# Side-chain edits in a nanobody designed against a DUF2188 protein

The target is a DUF2188 domain-containing protein from Methylocella silvestris.

Target sequence: MPLYTFEVFDGEGAISRCVRNLPNRKAALRYAELLKVELAHRPGVEITVLNAEGAVVAQIERASPRAPRDAPRPDG

Starting nanobody, numbered sequentially rather than by an antibody scheme: QVQLQESGGGLVQAGGSLRLSCAGSGRPLSDYVIAWFRQAPGKEREFVSSILRIDNLQVYRDSVKGRFTIARDNAANAVYLQMNSLKPEDTAVYYCAAYDVGSGRLYWGQGTQVTVSS

The two are predicted to dock like this:
């Protein structure tokens, strides 16, 4: 299975990077969308998908600045 | 719903290590993205690390990458944050949070104090 790299950026330049073997580009894009959903607790996340040759095959940008609905923040 | 209890904070000298634990009850923590945040006096709460549901992918703020490690222990219904090479600037109250991707809700623990002395 082809290798895809997922580079996660936030507005501070902080980076998380993971590598997965996935069957095709469509599967890689679906994985990137799942990452975006799971990273919604951090605003400003962008994900870049690279193929095995290091070429960018997709960029998934933050489209919604909406904060998650939540319980009140702790004050103590 | 899910309830979170942090433990493992304390006073440690610079260069030392601590392991924070986030114990879950009411729901399995495997149902959530688990994150650590911290807040120093007079500062905004800031993201430290998270562990996703998909593939247990680990995410770190840049300033702790290589020093901190987040991990899940589903058998114990817990998540922990191993904090090595601690610096005075790591001093803060550390909060565990559970993020429900379905509802968009965050659930917070009460916090545990970490103090790193020179």

Every structure and binding outcome described here is computed, and none has been measured.

## Leu52Asn, Ile54Arg and Leu106Thr

In the binder's CDR2, Leu52 rests against target Glu38 and Leu39, while Ile54 contacts Tyr31, Leu34, Leu35 and Glu38. Leu106, in CDR3, forms backbone hydrogen bonds with target Arg69 and Ala71.

Together, the edits are predicted to destabilize the complex severely. No reliable pose emerges, plausibly because polar and charged groups suit the leucine-rich target helix poorly.

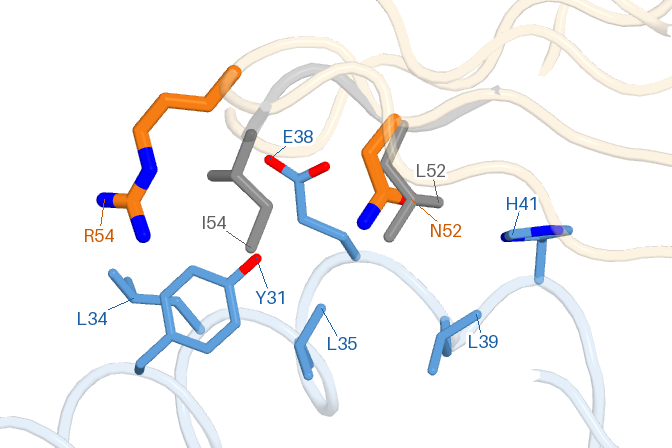
Ile54Arg and Leu52Asn are overlaid on the earlier pose near target Leu35, Glu38 and Leu39, with old side chains gray, new ones orange and target residues blue. In every panel, a dashed line is a polar contact in that particular model; only those that persist from model to model count as bonds in the text.

## Ser103Tyr and Leu106Met

Both CDR3 residues being replaced make backbone hydrogen bonds, Ser103 to target Arg69 and Leu106 to Arg69 and Ala71.

This pair is best described as neutral for predicted binding, and the working design stays. Met106 keeps the backbone bonds and adds packing on target His41 and Pro68, while Tyr103 finds no lasting partner. The gain and loss may cancel.

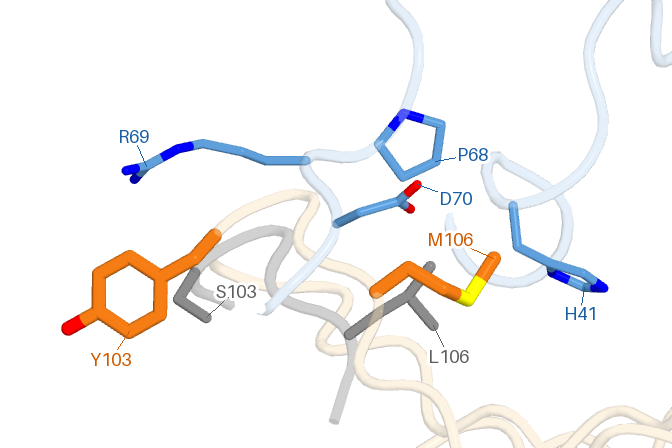
Leu106Met and Ser103Tyr are shown with target His41, Pro68 and Arg69.

## Leu52Tyr and Leu57Val

In CDR2, Leu52 lies against Glu38 and Leu39 of the target helix, and Leu57 against Cys18 of a target strand.

For these edits, the model expects binding to fall sharply. The binder has no dependable placement. Tyrosine may crowd the helix, or the shorter valine may fail to reach the strand.

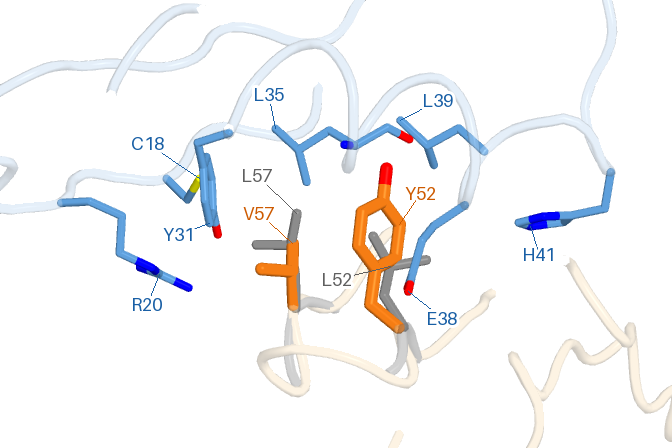
Leu52Tyr and Leu57Val are overlaid on the earlier pose near target Cys18, Glu38 and Leu39.

## Ser103Thr and Leu106Ile

These conservative edits add β-branching at binder Ser103, which bonds to target Arg69, and Leu106, which bonds to Arg69 and Ala71.

Overall, they move predicted binding in neither direction and are not kept. Thr103 has no persistent contact, and Ile106 trades the backbone bonds for packing on target Asp70. Those bonds therefore appear dispensable.

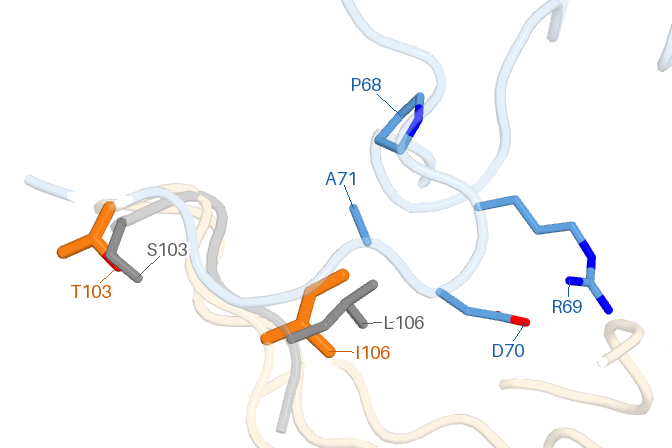
Leu106Ile and Ser103Thr are shown with target Arg69, Asp70 and Ala71.

## Leu52Ala and Val59Ile

One edit shortens binder Leu52, which contacts target Glu38 and Leu39. The other lengthens Val59, which sits against target Ser16.

The modelled interaction loses strength against the working design, and its pose is uncertain. Alanine may leave a gap beside the helix. All four replacements of Leu52 accompany losses, suggesting a need for leucine's shape, although none is tested alone.

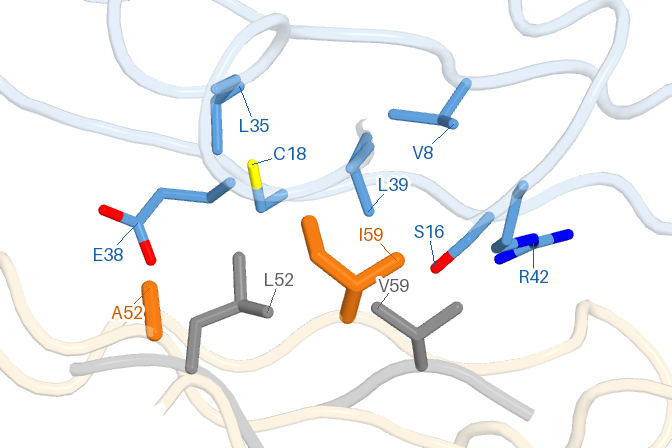
Val59Ile and Leu52Ala are shown with target Ser16, Glu38 and Leu39.

## Ser50Glu, Asp55Ile and Tyr99Pro

In CDR2, Ser50 hydrogen-bonds to target His41, and Asp55 makes a salt bridge with Arg20 and a hydrogen bond to Tyr31. In CDR3, Tyr99 lies against target Ala40, His41 and Pro68.

The predicted result is a less stable complex, without a well-defined pose. Isoleucine cannot reproduce aspartate's polar bonds, proline removes a ring and constrains the backbone, and glutamate adds bulk and charge. Any of these could be responsible.

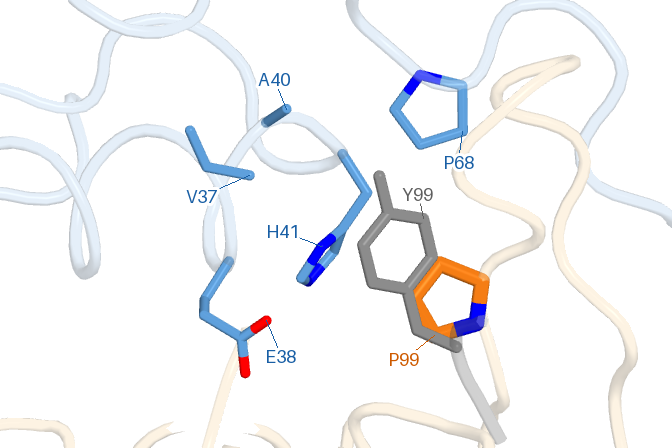
Tyr99Pro is shown with target Ala40, His41 and Pro68.

## Leu52Lys, Ser103Asp and Gly104Trp

Binder Leu52 contacts target Glu38 and Leu39, while Ser103 and Gly104 both make backbone hydrogen bonds with target Arg69.

This combination counts as a heavy loss for predicted binding. No credible pose remains to show whether the new charges find partners. Lysine may disrupt nonpolar packing, and tryptophan may forbid a loop shape that glycine allows.

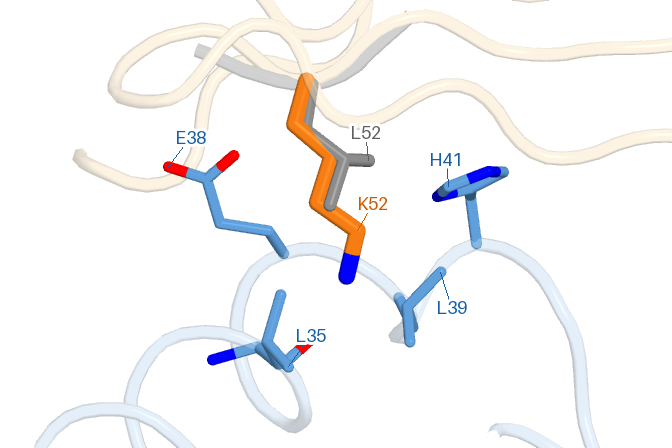
Leu52Lys is overlaid on the earlier pose near target Leu35, Glu38 and Leu39.

## Val101Ile and Leu106Lys

Within CDR3, Val101 touches target Val37 and Glu38, and Leu106 makes its backbone bonds with target Arg69 and Ala71.

Here binding is expected to hold, so the working design is unchanged. The pose shifts: Ile101 touches only Glu38, and Lys106 has no regular partner. Binder Tyr99 also loses target Ala40 and Pro68, and Gly104 its bond to Arg69. Such tolerance suggests that these CDR3 contacts contribute little.

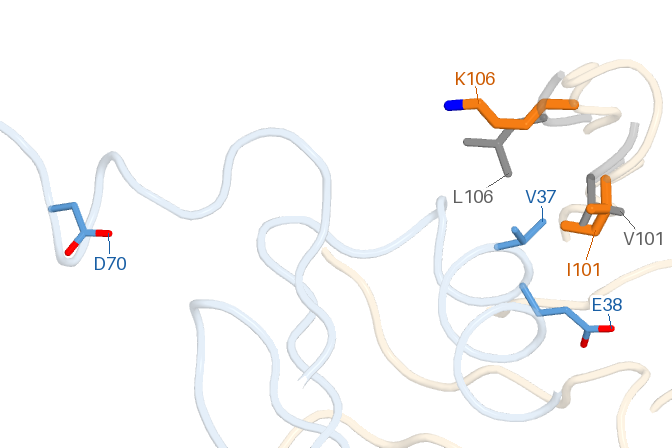
Leu106Lys and Val101Ile are shown with target Val37, Glu38 and Asp70.

## Ser50Ile and Ser103Asn

Binder Ser50 packs against and hydrogen-bonds to target His41. Ser103 makes a backbone bond with target Arg69.

On balance, the edits push predicted binding upward, and this variant becomes the working design. Ile50 leans on target Arg42 instead of His41, Asn103 has no consistent contact, and binder Tyr99 loses target Pro68. Packing along the arginine's aliphatic stem may help, but the contacts do not clearly explain the gain.

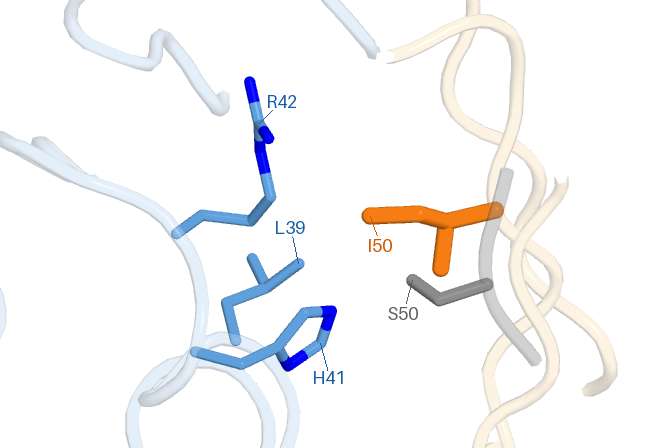
Ser50Ile is shown with target Leu39, His41 and Arg42.

## Arg53Ser and Tyr99Ser

Arg53 in CDR2 holds target Glu38 through a salt bridge, packing and a backbone hydrogen bond. Tyr99 in CDR3 covers target Ala40 and His41.

The interaction is predicted to be far weaker than the working design's, and the binder cannot be placed reliably. Serine supplies neither the positive charge nor the broad ring, so either loss could matter.

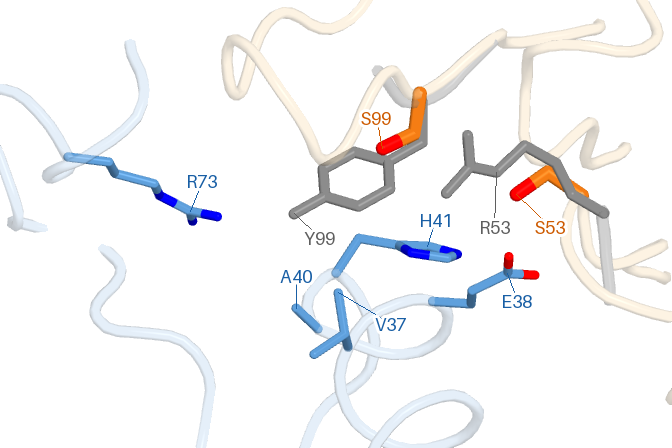
Tyr99Ser and Arg53Ser are overlaid on the earlier pose near target Glu38, Ala40 and His41.

## Asp55Trp and Tyr99Phe

Binder Asp55 pairs with target Arg20 and hydrogen-bonds to Tyr31. Tyr99, against target Ala40 and His41, loses only its hydroxyl in this variant.

Made alongside Ile50 and Asn103, these edits greatly destabilize the modelled complex. No trustworthy pose results. Tryptophan gives up the salt bridge and needs much more room, which this particular background may not provide.

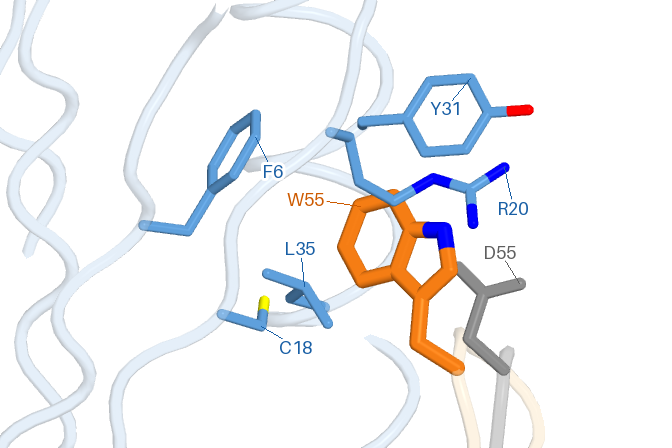
Asp55Trp is shown with target Phe6, Cys18, Arg20, Tyr31 and Leu35.

## Arg53Tyr and Val101His

Both binder residues meet target Glu38 in the working design, Arg53 through contacts that include a salt bridge and Val101 through packing.

The pair amounts to a major setback for predicted binding, with the pose unresolved. As with Arg53Ser, the charge partner of Glu38 disappears, a plausible shared cause. Histidine may also fit poorly in valine's place.

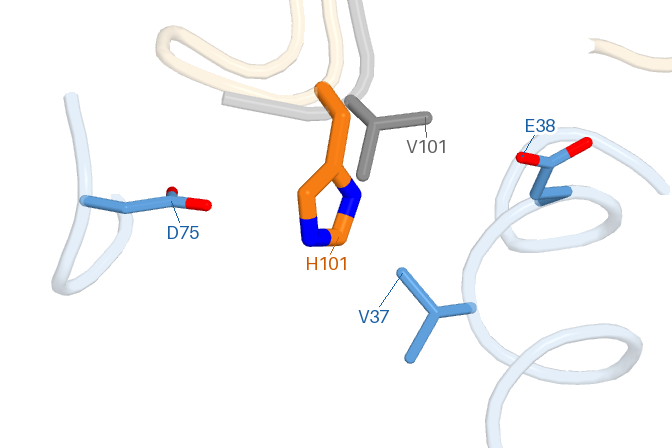
Val101His is overlaid on the earlier pose near target Val37 and Glu38.

## Tyr99Asn and Gly102Asn

In CDR3, Tyr99 rests on target Ala40 and His41, whereas Gly102 has no sustained contact with the target.

The model expects binding to drop steeply and offers no secure pose. Asparagine probably cannot replace the ring's packing surface, and a side chain at 102 may restrict the loop.

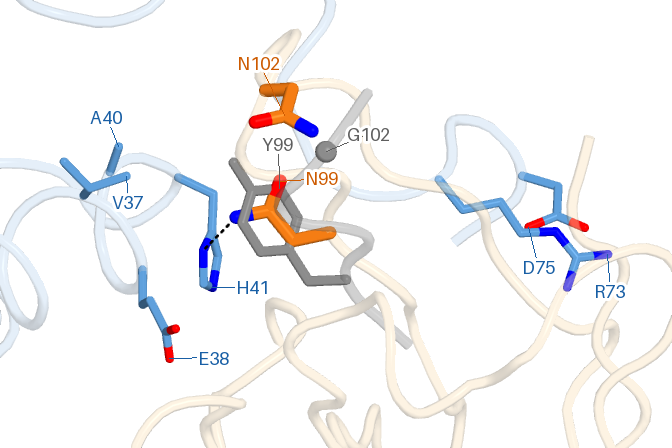
Tyr99Asn and Gly102Asn are shown with target Glu38, Ala40 and His41.

## Asp55Asn, Gly102Lys and Asn103Tyr

The first edit neutralizes binder Asp55, the partner of target Arg20 and Tyr31. The others enlarge Gly102 and Asn103, neither of which regularly touches the target.

Collectively, they drive predicted binding far downward, leaving the binder's position in doubt. Asparagine forfeits the salt bridge without adding packing, and the loop may miss its glycine. Tyr103 is a less likely cause, having appeared in a neutral variant.

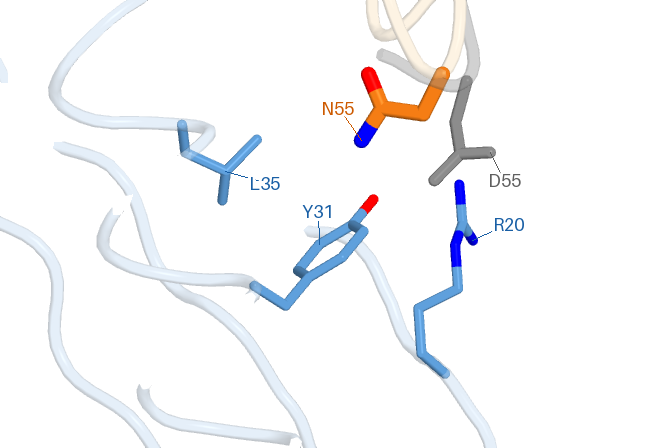
Asp55Asn is overlaid on the earlier pose near target Arg20, Tyr31 and Leu35.

## Gln58Glu, Tyr99Leu and Gly102His

Gln58 in CDR2 makes a backbone hydrogen bond with target Ser16. Binder Tyr99 contacts target Ala40 and His41, and Gly102 has no fixed partner.

This variant's computed interaction falls well short of the working design's, and no convincing pose forms. Leucine is nonpolar but lacks a flat ring. Every replacement of Gly102 also accompanies a large loss, so the cause remains ambiguous.

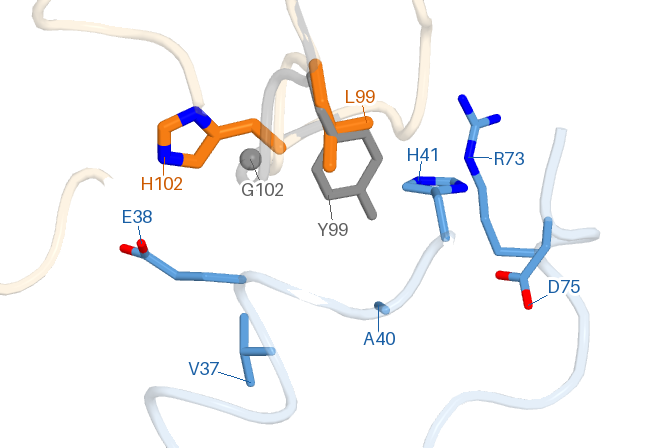
Tyr99Leu and Gly102His are shown with target Glu38, Ala40 and His41.

## Ile50Ser, Asp55Trp and Tyr99Phe

Binder Ile50, which leans on target Arg42, reverts to serine. The other edits again replace Asp55, bonded to target Arg20 and Tyr31, and Tyr99, against target Ala40 and His41.

The three edits are predicted to stabilize the complex greatly, giving a new working design. Ser50 recovers its hydrogen bond to target His41, Trp55 nestles among Phe6, Cys18, Arg20, Tyr31 and Leu35, and Phe99 contacts Ala40, His41 and Pro68. Binder Phe47 also reaches target His41, Val59 reaches Ile15, and Tyr60 forms a backbone bond with Ile15.

Only position 50 separates this variant from the earlier Asp55Trp and Tyr99Phe variant, so serine is decisive in this background. It may seat the binder so that tryptophan can fill the largely nonpolar patch between strand and helix. The individual contributions of Trp55 and Phe99 remain unresolved.

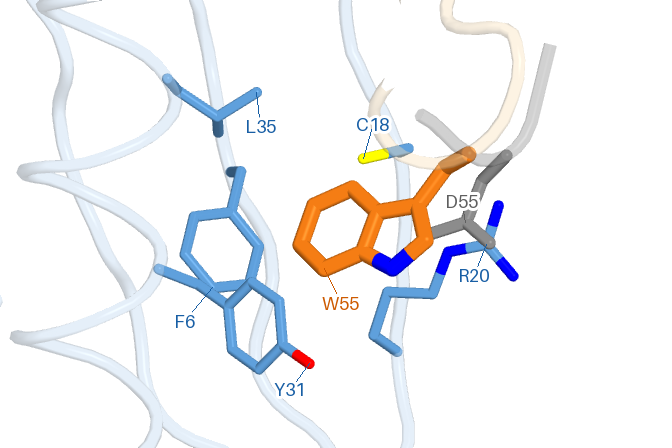
Asp55Trp is shown with target Phe6, Cys18, Arg20, Tyr31 and Leu35.

## Asn103Gly and Leu106Tyr

In the current working design, binder Asn103 makes a backbone bond with target Arg69. Leu106 packs against target Pro68 and bonds through its backbone to Arg69 and Ala71.

This pair represents a gain for predicted binding and is carried forward. Gly103 makes no lasting contact, while Tyr106 hydrogen-bonds to the backbone of target His41. Elsewhere, binder Phe47 exchanges target His41 for Ala14, Asp62 gains a backbone bond with Gly13, and Arg53 packs against Glu38 as Val33 and Leu52 leave it. An anchor near the helix may be worth more than bonds to the target's tail, although glycine's flexibility could also contribute.

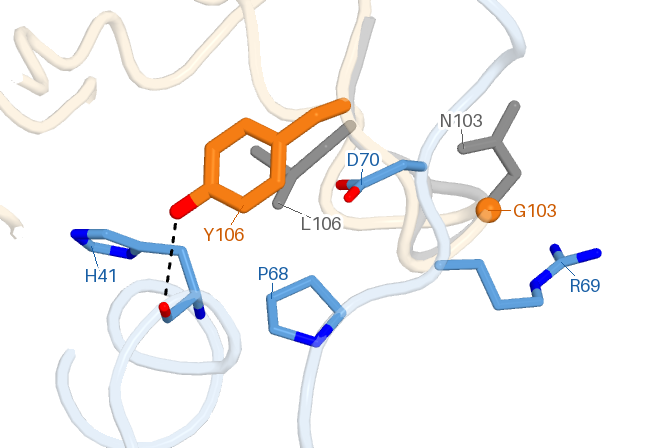
Leu106Tyr and Asn103Gly are shown with target His41, Pro68 and Arg69.

## The resulting design

The best design carries Asp55Trp, Tyr99Phe, Asn103Gly and Leu106Tyr. It is predicted to bind far better than the starting nanobody, with a confidently modelled interface.

Its sequence is: QVQLQESGGGLVQAGGSLRLSCAGSGRPLSDYVIAWFRQAPGKEREFVSSILRIWNLQVYRDSVKGRFTIARDNAANAVYLQMNSLKPEDTAVYYCAAFDVGGGRYYWGQGTQVTVSS

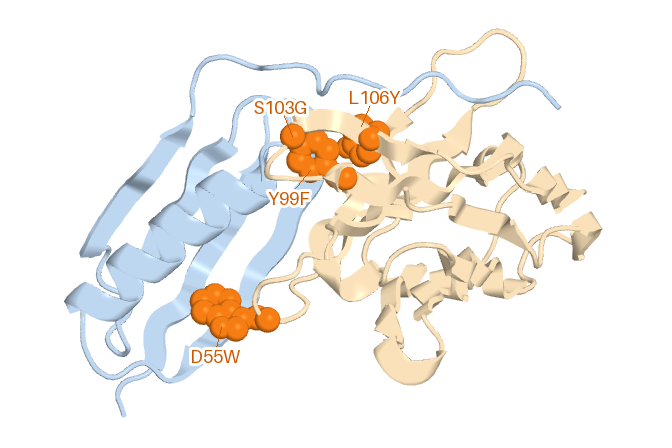
The whole complex is shown with the target pale blue, the binder pale orange and side chains that differ from the start as orange spheres.

## What the target asks of a binder

The predictions favor an interface carried largely by CDR2. Binder Leu52 and Ile54 supply aliphatic packing against the target helix at Leu34, Leu35 and Leu39, while positively charged Arg53 pairs with Glu38. Trp55 covers the patch around target Phe6, Cys18, Tyr31 and Leu35, and is favored with the small, hydrogen-bonding Ser50 beside target His41. Binder Leu57 rests on the target strand, and Gln58, Tyr60 and Asp62 add backbone bonds from Gly13 to Ser16.

In CDR3, the predictions favor an aromatic ring at 99 against target Ala40 and His41, and a compact aliphatic residue at 101. Positions 103 and 106 are tolerant, with glycine and tyrosine the best pairing tried, and bonds to target Arg69 and Ala71 appear optional.

The clearest combination to avoid is Ile50 with Trp55 and Phe99. Evidence from combined edits also argues against replacing Leu52 or Gly102, removing the charge at 53, placing a charge at 54, or losing the ring at 99.